# Side-chain swaps in an antibody Fv against a 14-3-3 domain-containing protein

The target was a 14-3-3 domain-containing protein from Pentapetalae: MGDYHRYLAEFRTAQDRKDAAEHTLTAYKAAQDIATSELPPTHPIRLGLALNFSVFYYEILNSPDRACSLAKQAFDEAIAELDTLGEESYKDSTLIMQLLRDNLTLWTSDMQDEGTEEIKEAAATKPAEEEKET

The starting Fv, numbered sequentially along each chain, was: VH: QVQLVQSGAEVKKPGASVKVSCKASGYTFTTLKINWMRQAPGQGLEWMGWINPSNGSTTYADKFQGRVTFTLDTSISTAYMELSRLRSDDTAVYYCARVYYSVEMLQVMDIWGQGTLVTVSS VL: DVVMTQSPLSLPVTLGQPASISCRSSQSVPPSDLGSQLHWYLQKPGQSPQLLIYEVSNRYSGVPDRFSGSGSGTDFTLKISRVEAEDVGVYYCMQKRYARSTFGQGTKLEIK

Here is the predicted structure of the unmutated complex.
Amino acid sequence: MGDYHRYLAEFRTAQDRKDAAEHTLTAYKAAQDIATSELPPTHPIRLGLALNFSVFYYEILNSPDRACSLAKQAFDEAIAELDTLGEESYKDSTLIMQLLRDNLTLWTSDMQDEGTEEIKEAAATKPAEEEKET
Amino acid sequence: QVQLVQSGAEVKKPGASVKVSCKASGYTFTTLKINWMRQAPGQGLEWMGWINPSNGSTTYADKFQGRVTFTLDTSISTAYMELSRLRSDDTAVYYCARVYYSVEMLQVMDIWGQGTLVTVSS
Amino acid sequence: DVVMTQSPLSLPVTLGQPASISCRSSQSVPPSDLGSQLHWYLQKPGQSPQLLIYEVSNRYSGVPDRFSGSGSGTDFTLKISRVEAEDVGVYYCMQKRYARSTFGQGTKLEIK
């Protein structure tokens, strides 16, 4: 649902793109609320939603600060509970966490043109939770 | 400054138990796991397991399962390792270390305690 | 359990010369896509161990650039391009697979 609305925003007129993006944002927020209340931070569905939602912030809403914040929070929360996973679940969750981490690394590098290196420093000064994809 | 300060050296007889403390300061104790290691005289490091202060969960290396227990007192930011039914080959320096993590650096032991010598002799 | 095998166990080196330490695991490290969880620690004489290299190849803060790590799968290497007197000590590789960790036997580096 969220991915369909994201692509529609890319192909519409300026006003239609804004309306489709707001629809997609509302859908992502609703899905995030459900996932956060019902699934642990290491669950592949919750991690995958966080990945897709963060990409939506970054690529569609042009909101790199929010994209990084969301991805970092999901990553940090997951790594704090990573060792509770059994071998069967570990692979799926850690795959998505790696993609969250890859995105954060890329996006933080892009933001360094604006002097945003503190994003990496702030993460280092807080007990970090983890990030990854679905 | 971040520190892990361990209890002093102990001398025990075979069959006894020993409880080593590891007091944390300079960070929020409940946010990072504590690893326990030991090092017999002239030997290498050996991982014994970890405890997560946020929820009390533990993992023990197979060699120590059934003889070692990790516990906490979060009110004084202290982790404990108790080893029972001691044998002479349990003579070692015992270390605690915190497990640090961030987006850049995953699950490394960045701060270690000074070590506690436990001598088991008849 | 994963077995980590270091080679050599004793490494006498002339000051200023290179040194190389091998670490081999019985199972591929790591099993996940979070990068390899293989780390190197140095224990200097009379001290607690200290982190040297994390995730195969990344130098920890304050570690000189003469130290480098490499490898993948089951085979990993720590190199020192020019050994200095302060490099004396025992080098340990350590892996983490799921919730469990294993050290190698250690490599004692000495100046000959």

All structures and effects on binding described here came from computation, not from measurement.

## VH Y100F + VH L106V

The first candidate, Y100F + L106V in CDR-H3, was predicted to destabilize the complex severely. VH L106 had rested against target F75, I79 and R101, whereas VH Y100 had no stable partner. The candidate could not be placed reliably, so its contacts were unknown. Shortening the leucine plausibly cost hydrophobic packing, but neither swap was tested alone.

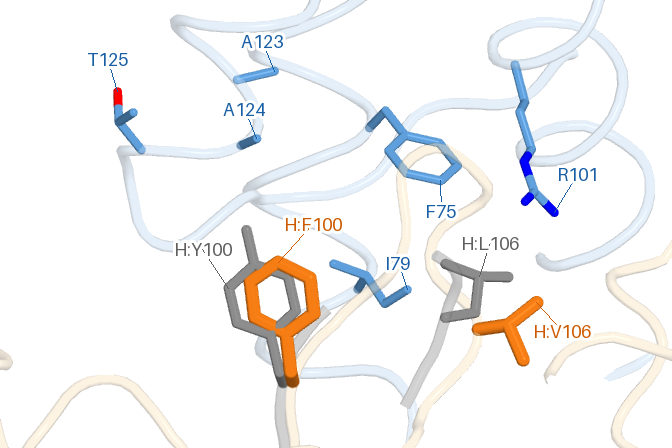
VH Y100F + L106V laid onto the parent's pose near target F75, I79 and R101, with old side chains gray, new ones orange and target residues blue. Throughout, dashed lines are the polar contacts of just the one model drawn; only those that persist from model to model count as bonds in the text.

## VH T31L + VL L34N

Pairing VH T31L with VL L34N came out far behind the parent in the prediction. VH T31 had touched target P127, while VL L34 had nestled against target T94, M97 and Q98 and made a backbone hydrogen bond to R101. No trustworthy pose emerged afterward. A polar amide would be a poor substitute for leucine on that surface, although the VH swap may have shared the blame.

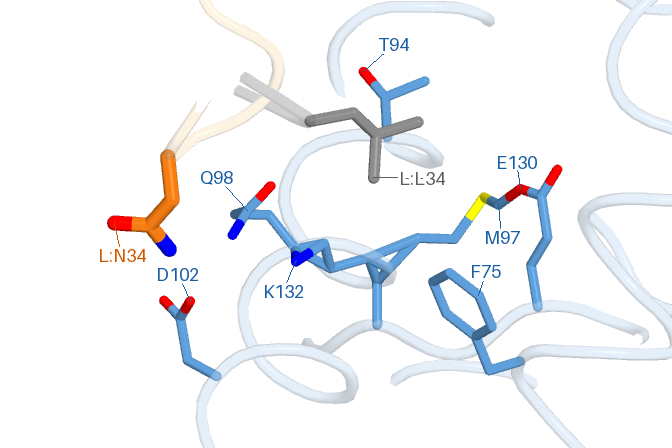
VL L34N laid onto the parent's pose, with target residues including F75, T94, M97 and Q98.

## VH T31I

On its own, VH T31I was predicted to be damaging. The CDR-H1 threonine had leaned on target P127, and isoleucine kept no lasting contact there or elsewhere. The extra hydrophobic bulk apparently found nothing to bury itself against.

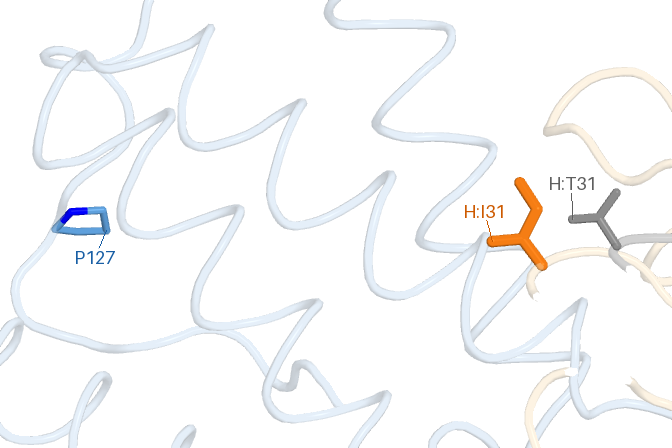
VH T31I shown with target P127.

## VH Q107D

The CDR-H3 swap Q107D was predicted to be tolerated, finishing about level with the parent, which was retained. VH Q107 had only grazed target I79, L82 and D83. With aspartate the pose shifted and the position had no persistent contact, suggesting that the glutamine had contributed little.

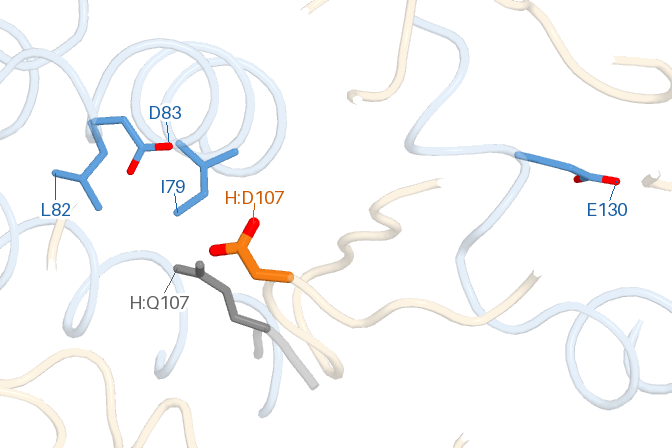
VH Q107D with target I79, L82, D83 and E130.

## VH L106R

VH L106R was predicted to be highly damaging. The leucine had lain against target F75, I79 and R101, and the arginine candidate yielded no dependable pose. A long cationic side chain probably suited neither the hydrophobic pair nor the like charge of target R101. This time the loss could be assigned to VH position 106 alone.

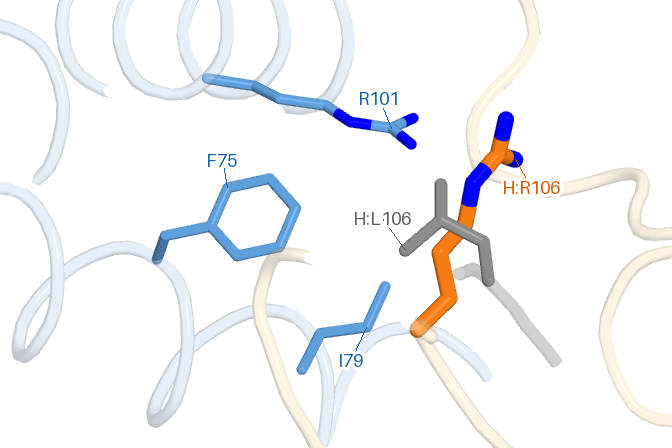
VH L106R with target F75, I79 and R101.

## VH Q107Y

With VH Q107Y, the candidate came out ahead in the prediction and became the parent. Where glutamine had merely brushed target I79, L82 and D83, tyrosine settled against I79 and hydrogen-bonded to its backbone. The ring presumably supplied a nonpolar face that glutamine and aspartate lacked, while holding a hydroxyl within reach of the helix's main chain.

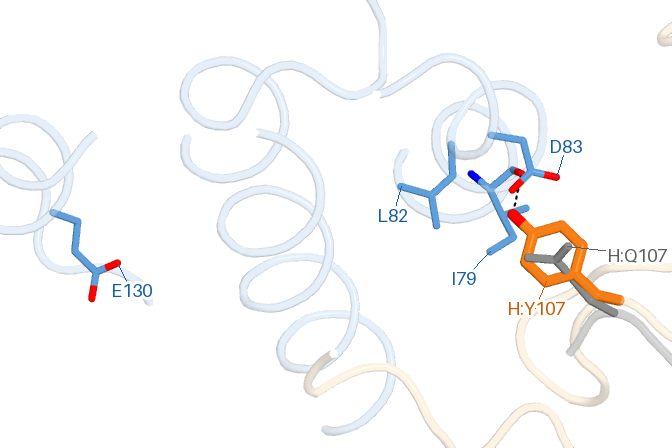
VH Q107Y with target I79, L82, D83 and E130.

## VL S32G + VL L34I

Together, the CDR-L1 swaps S32G + L34I were predicted to stabilize the complex, and both were carried forward. VL S32 had contacted target Y90 and hydrogen-bonded to T94, whereas the glycine only skimmed target Q98. VL I34 covered the same target residues as the parent's leucine: F75, T94, M97 and Q98. The pose moved, and VL D33 lost touch with target L95.

These contacts did not explain the gain. Glycine's backbone freedom or isoleucine's shape may have seated the loop better, but their effects were not separated.

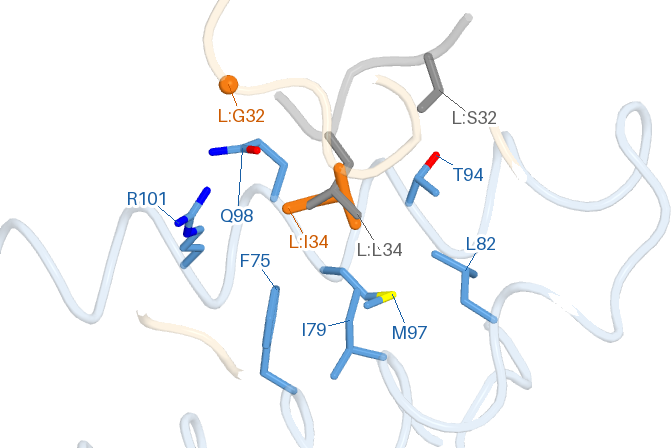
VL S32G + L34I with target residues including F75, T94, M97 and Q98.

## VL G35E + VL S101Y

The combination VL G35E + S101Y was predicted to be advantageous and became the new parent. In CDR-L1, VL G35 had made no sustained contact. Glutamate lay along target Y90 and T94, formed a salt bridge with K91 and hydrogen-bonded to T94. VL position 101, in CDR-L3, had no regular partner as either serine or tyrosine. The glutamate was thus the likelier contributor, its carboxylate complementing a neighboring amine and hydroxyl, though it was never introduced alone.

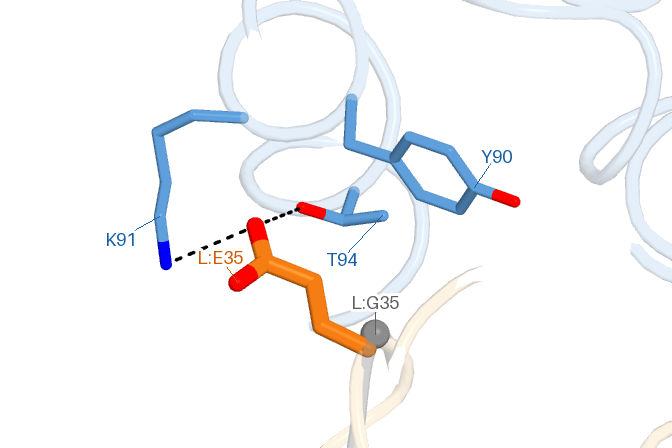
VL G35E with target Y90, K91 and T94.

## VH Y107G + VL A99S

VH Y107G + VL A99S fell behind the parent in the prediction. Glycine gave up the tyrosine's packing and hydrogen bond at target I79. VL A99 had touched target D83 and made a backbone hydrogen bond to Y90, and serine preserved neither.

In the altered pose, VH L106 left target I79 and VL E35 left target T94. New contacts, including a hydrogen bond from VH N52 to target D83, evidently did not compensate. Either swap could have driven the decline.

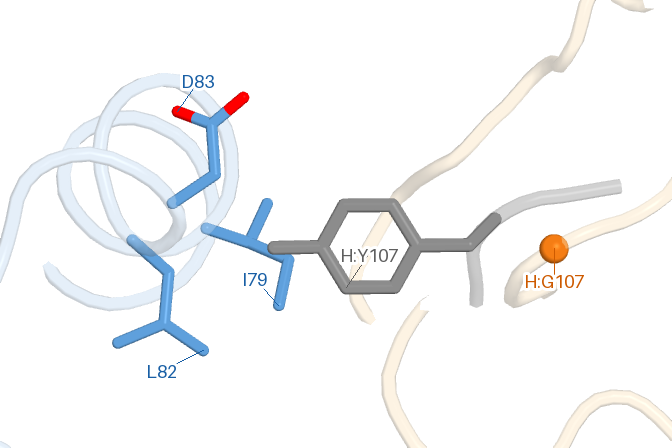
VH Y107G with target I79, L82 and D83.

## VH S54K

In CDR-H2, S54K was predicted to be essentially neutral, so the parent stayed. VH S54 had no consistent contact, and lysine reached target E81 to form a salt bridge. Such a pair may earn little when the costs of shedding water and ordering a flexible side chain offset the attraction.

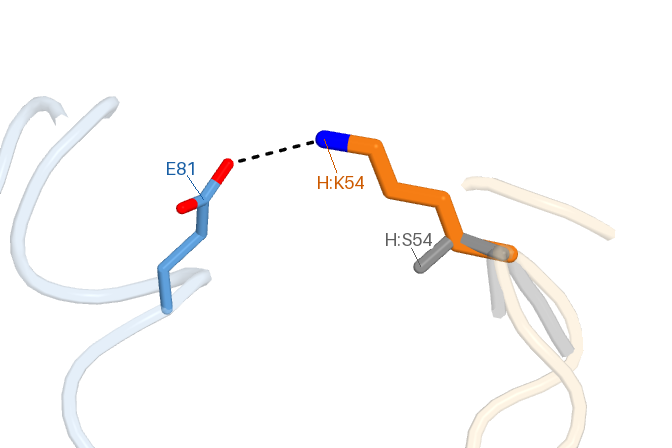
VH S54K with target E81.

## VH S102H + VL E35Y

The candidate carrying VH S102H + VL E35Y was predicted to destabilize the complex. VH S102 had lightly touched target K72, F75, D76 and I79, and histidine pressed against K72 and D76, hydrogen-bonding to the latter. VL Y35 met target E87, Y90 and K91 and hydrogen-bonded to E87, but lacked the glutamate's salt bridge to K91 and bond to T94.

The Fv also shifted, gaining hydrogen bonds elsewhere while VL K96 and A99 lost their hold on target D83. The lost charge pairs may have outweighed the additions, although neither swap was isolated.

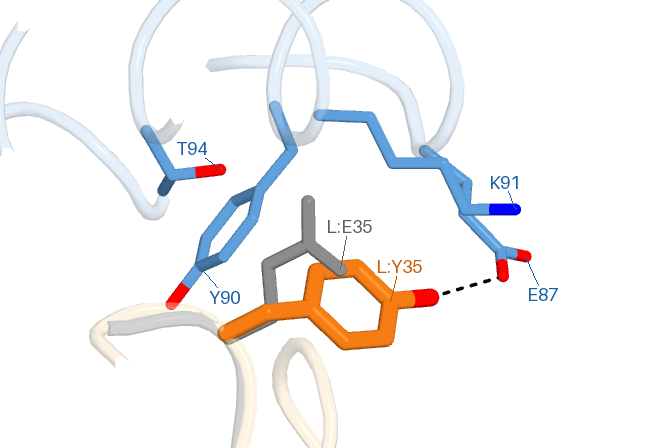
VL E35Y with target E87, Y90, K91 and T94, the parent laid onto the new pose.

## VH Y107F

Removing a hydroxyl through VH Y107F was predicted to be damaging. Phenylalanine still contacted target I79 and also reached L82, but could not hydrogen-bond to the I79 backbone. The pose changed, and despite gains elsewhere, VH V103 lost its packing against target K72 and R101 and its backbone bond to D76. The tyrosine's hydroxyl therefore seemed to help position CDR-H3 in a way the ring alone could not.

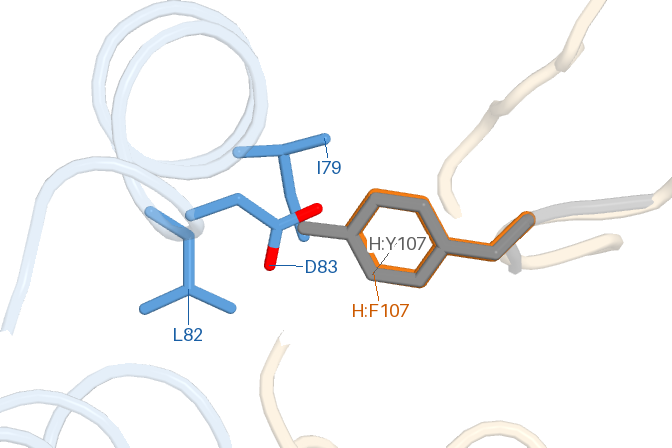
VH Y107F with target I79, L82 and D83, the parent laid onto the new pose.

## VL Y60F + VL Y98G

In the prediction, VL Y60F + Y98G came out behind. VL position 60, in CDR-L2, had no stable contact with either ring. VL Y98 in CDR-L3 had rested on target E87 and Y90, and glycine engaged neither.

The repositioned Fv gained VH contacts with target D83 but lost the hydrogen bonds from VH Y107 to target I79 and from VL E35 to target T94. Removal of the CDR-L3 ring was the more plausible cause, though the pairing left that unproven.

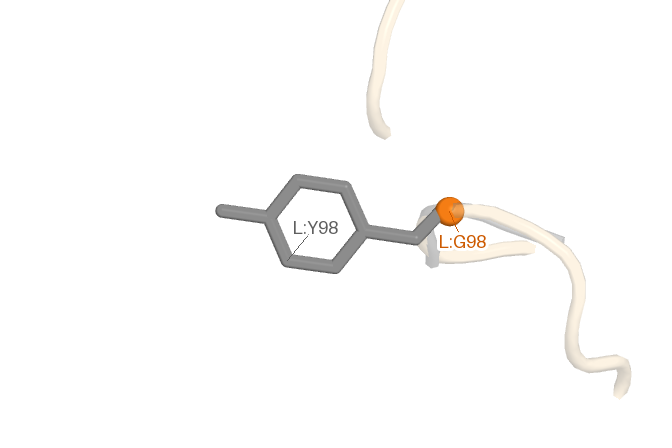
VL Y98G with the parent laid onto the new pose and no target residue near enough to draw.

## VH W50T + VL K96R

VH W50T + VL K96R was predicted to destabilize the complex relative to the parent. Both original residues had engaged target D83, the CDR-H2 tryptophan through packing and the CDR-L3 lysine through a salt bridge. Neither replacement held a contact, even though arginine kept the charge.

As the pose shifted, some new contacts formed, but VH L106 slipped off target I79, and VH Y107 and VL E35 lost their hydrogen bonds to target I79 and T94, respectively. The fit around target D83 may have depended on shape as well as charge, but each swap's share was unresolved.

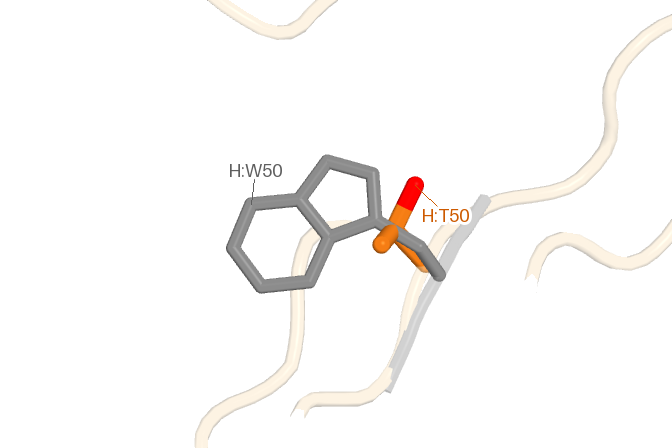
VH W50T with the parent laid onto the new pose and no target residue near enough to draw.

## The final design: VH Q107Y with VL S32G + L34I + G35E + S101Y

The best design carried VH Q107Y and VL S32G + L34I + G35E + S101Y. It came out far ahead of the starting Fv in the prediction, with a confidently modelled interface.

Its sequence was: VH: QVQLVQSGAEVKKPGASVKVSCKASGYTFTTLKINWMRQAPGQGLEWMGWINPSNGSTTYADKFQGRVTFTLDTSISTAYMELSRLRSDDTAVYYCARVYYSVEMLYVMDIWGQGTLVTVSS VL: DVVMTQSPLSLPVTLGQPASISCRSSQSVPPGDIESQLHWYLQKPGQSPQLLIYEVSNRYSGVPDRFSGSGSGTDFTLKISRVEAEDVGVYYCMQKRYARYTFGQGTKLEIK

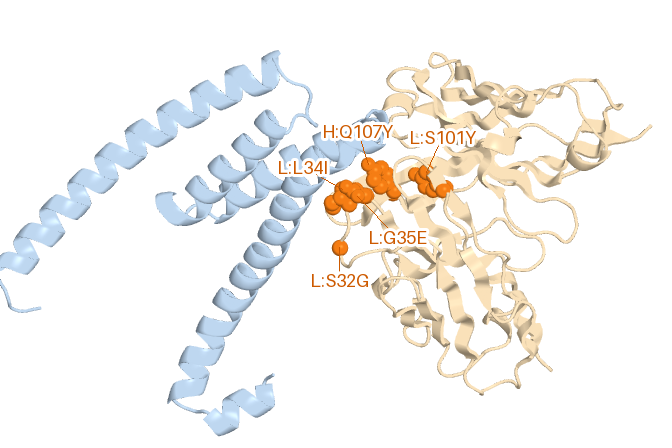
The whole final complex, with the target pale blue, the Fv pale orange and side chains that differ from the start as orange spheres.

## What this target wanted from a binder

The predictions favored aliphatic side chains on the helical surface around target F75: leucine at VH 106, which also met target I79 and R101, and isoleucine or leucine at VL 34, against target T94, M97 and Q98. VH V103 extended that packing to target K72 and L104, and VH Y101 covered target I79 and A80. At VH 107 they favored tyrosine, apparently for both ring and hydroxyl. The best design also kept VL Y98 against target E87 and Y90, and small residues making backbone hydrogen bonds at VL 32 and 99.

Around this packing, the favored design matched charges: VL E35 with target K91, VL E55 with target R101, VH E104 with target K72, and VH K33 and VL K96 with target D83, which VH W50 also flanked.

The predictions argued against arginine at VH 106, phenylalanine in place of VH Y107 and isoleucine at VH 31. Less certainly, because the swaps came in pairs, they disfavored shortening VH L106, making VL 34 polar, replacing VL E35 with tyrosine, stripping the rings from VH Y107 or VL Y98, and disturbing the partners of target D83. An added contact, such as the salt bridge to target E81, did not by itself ensure better predicted binding.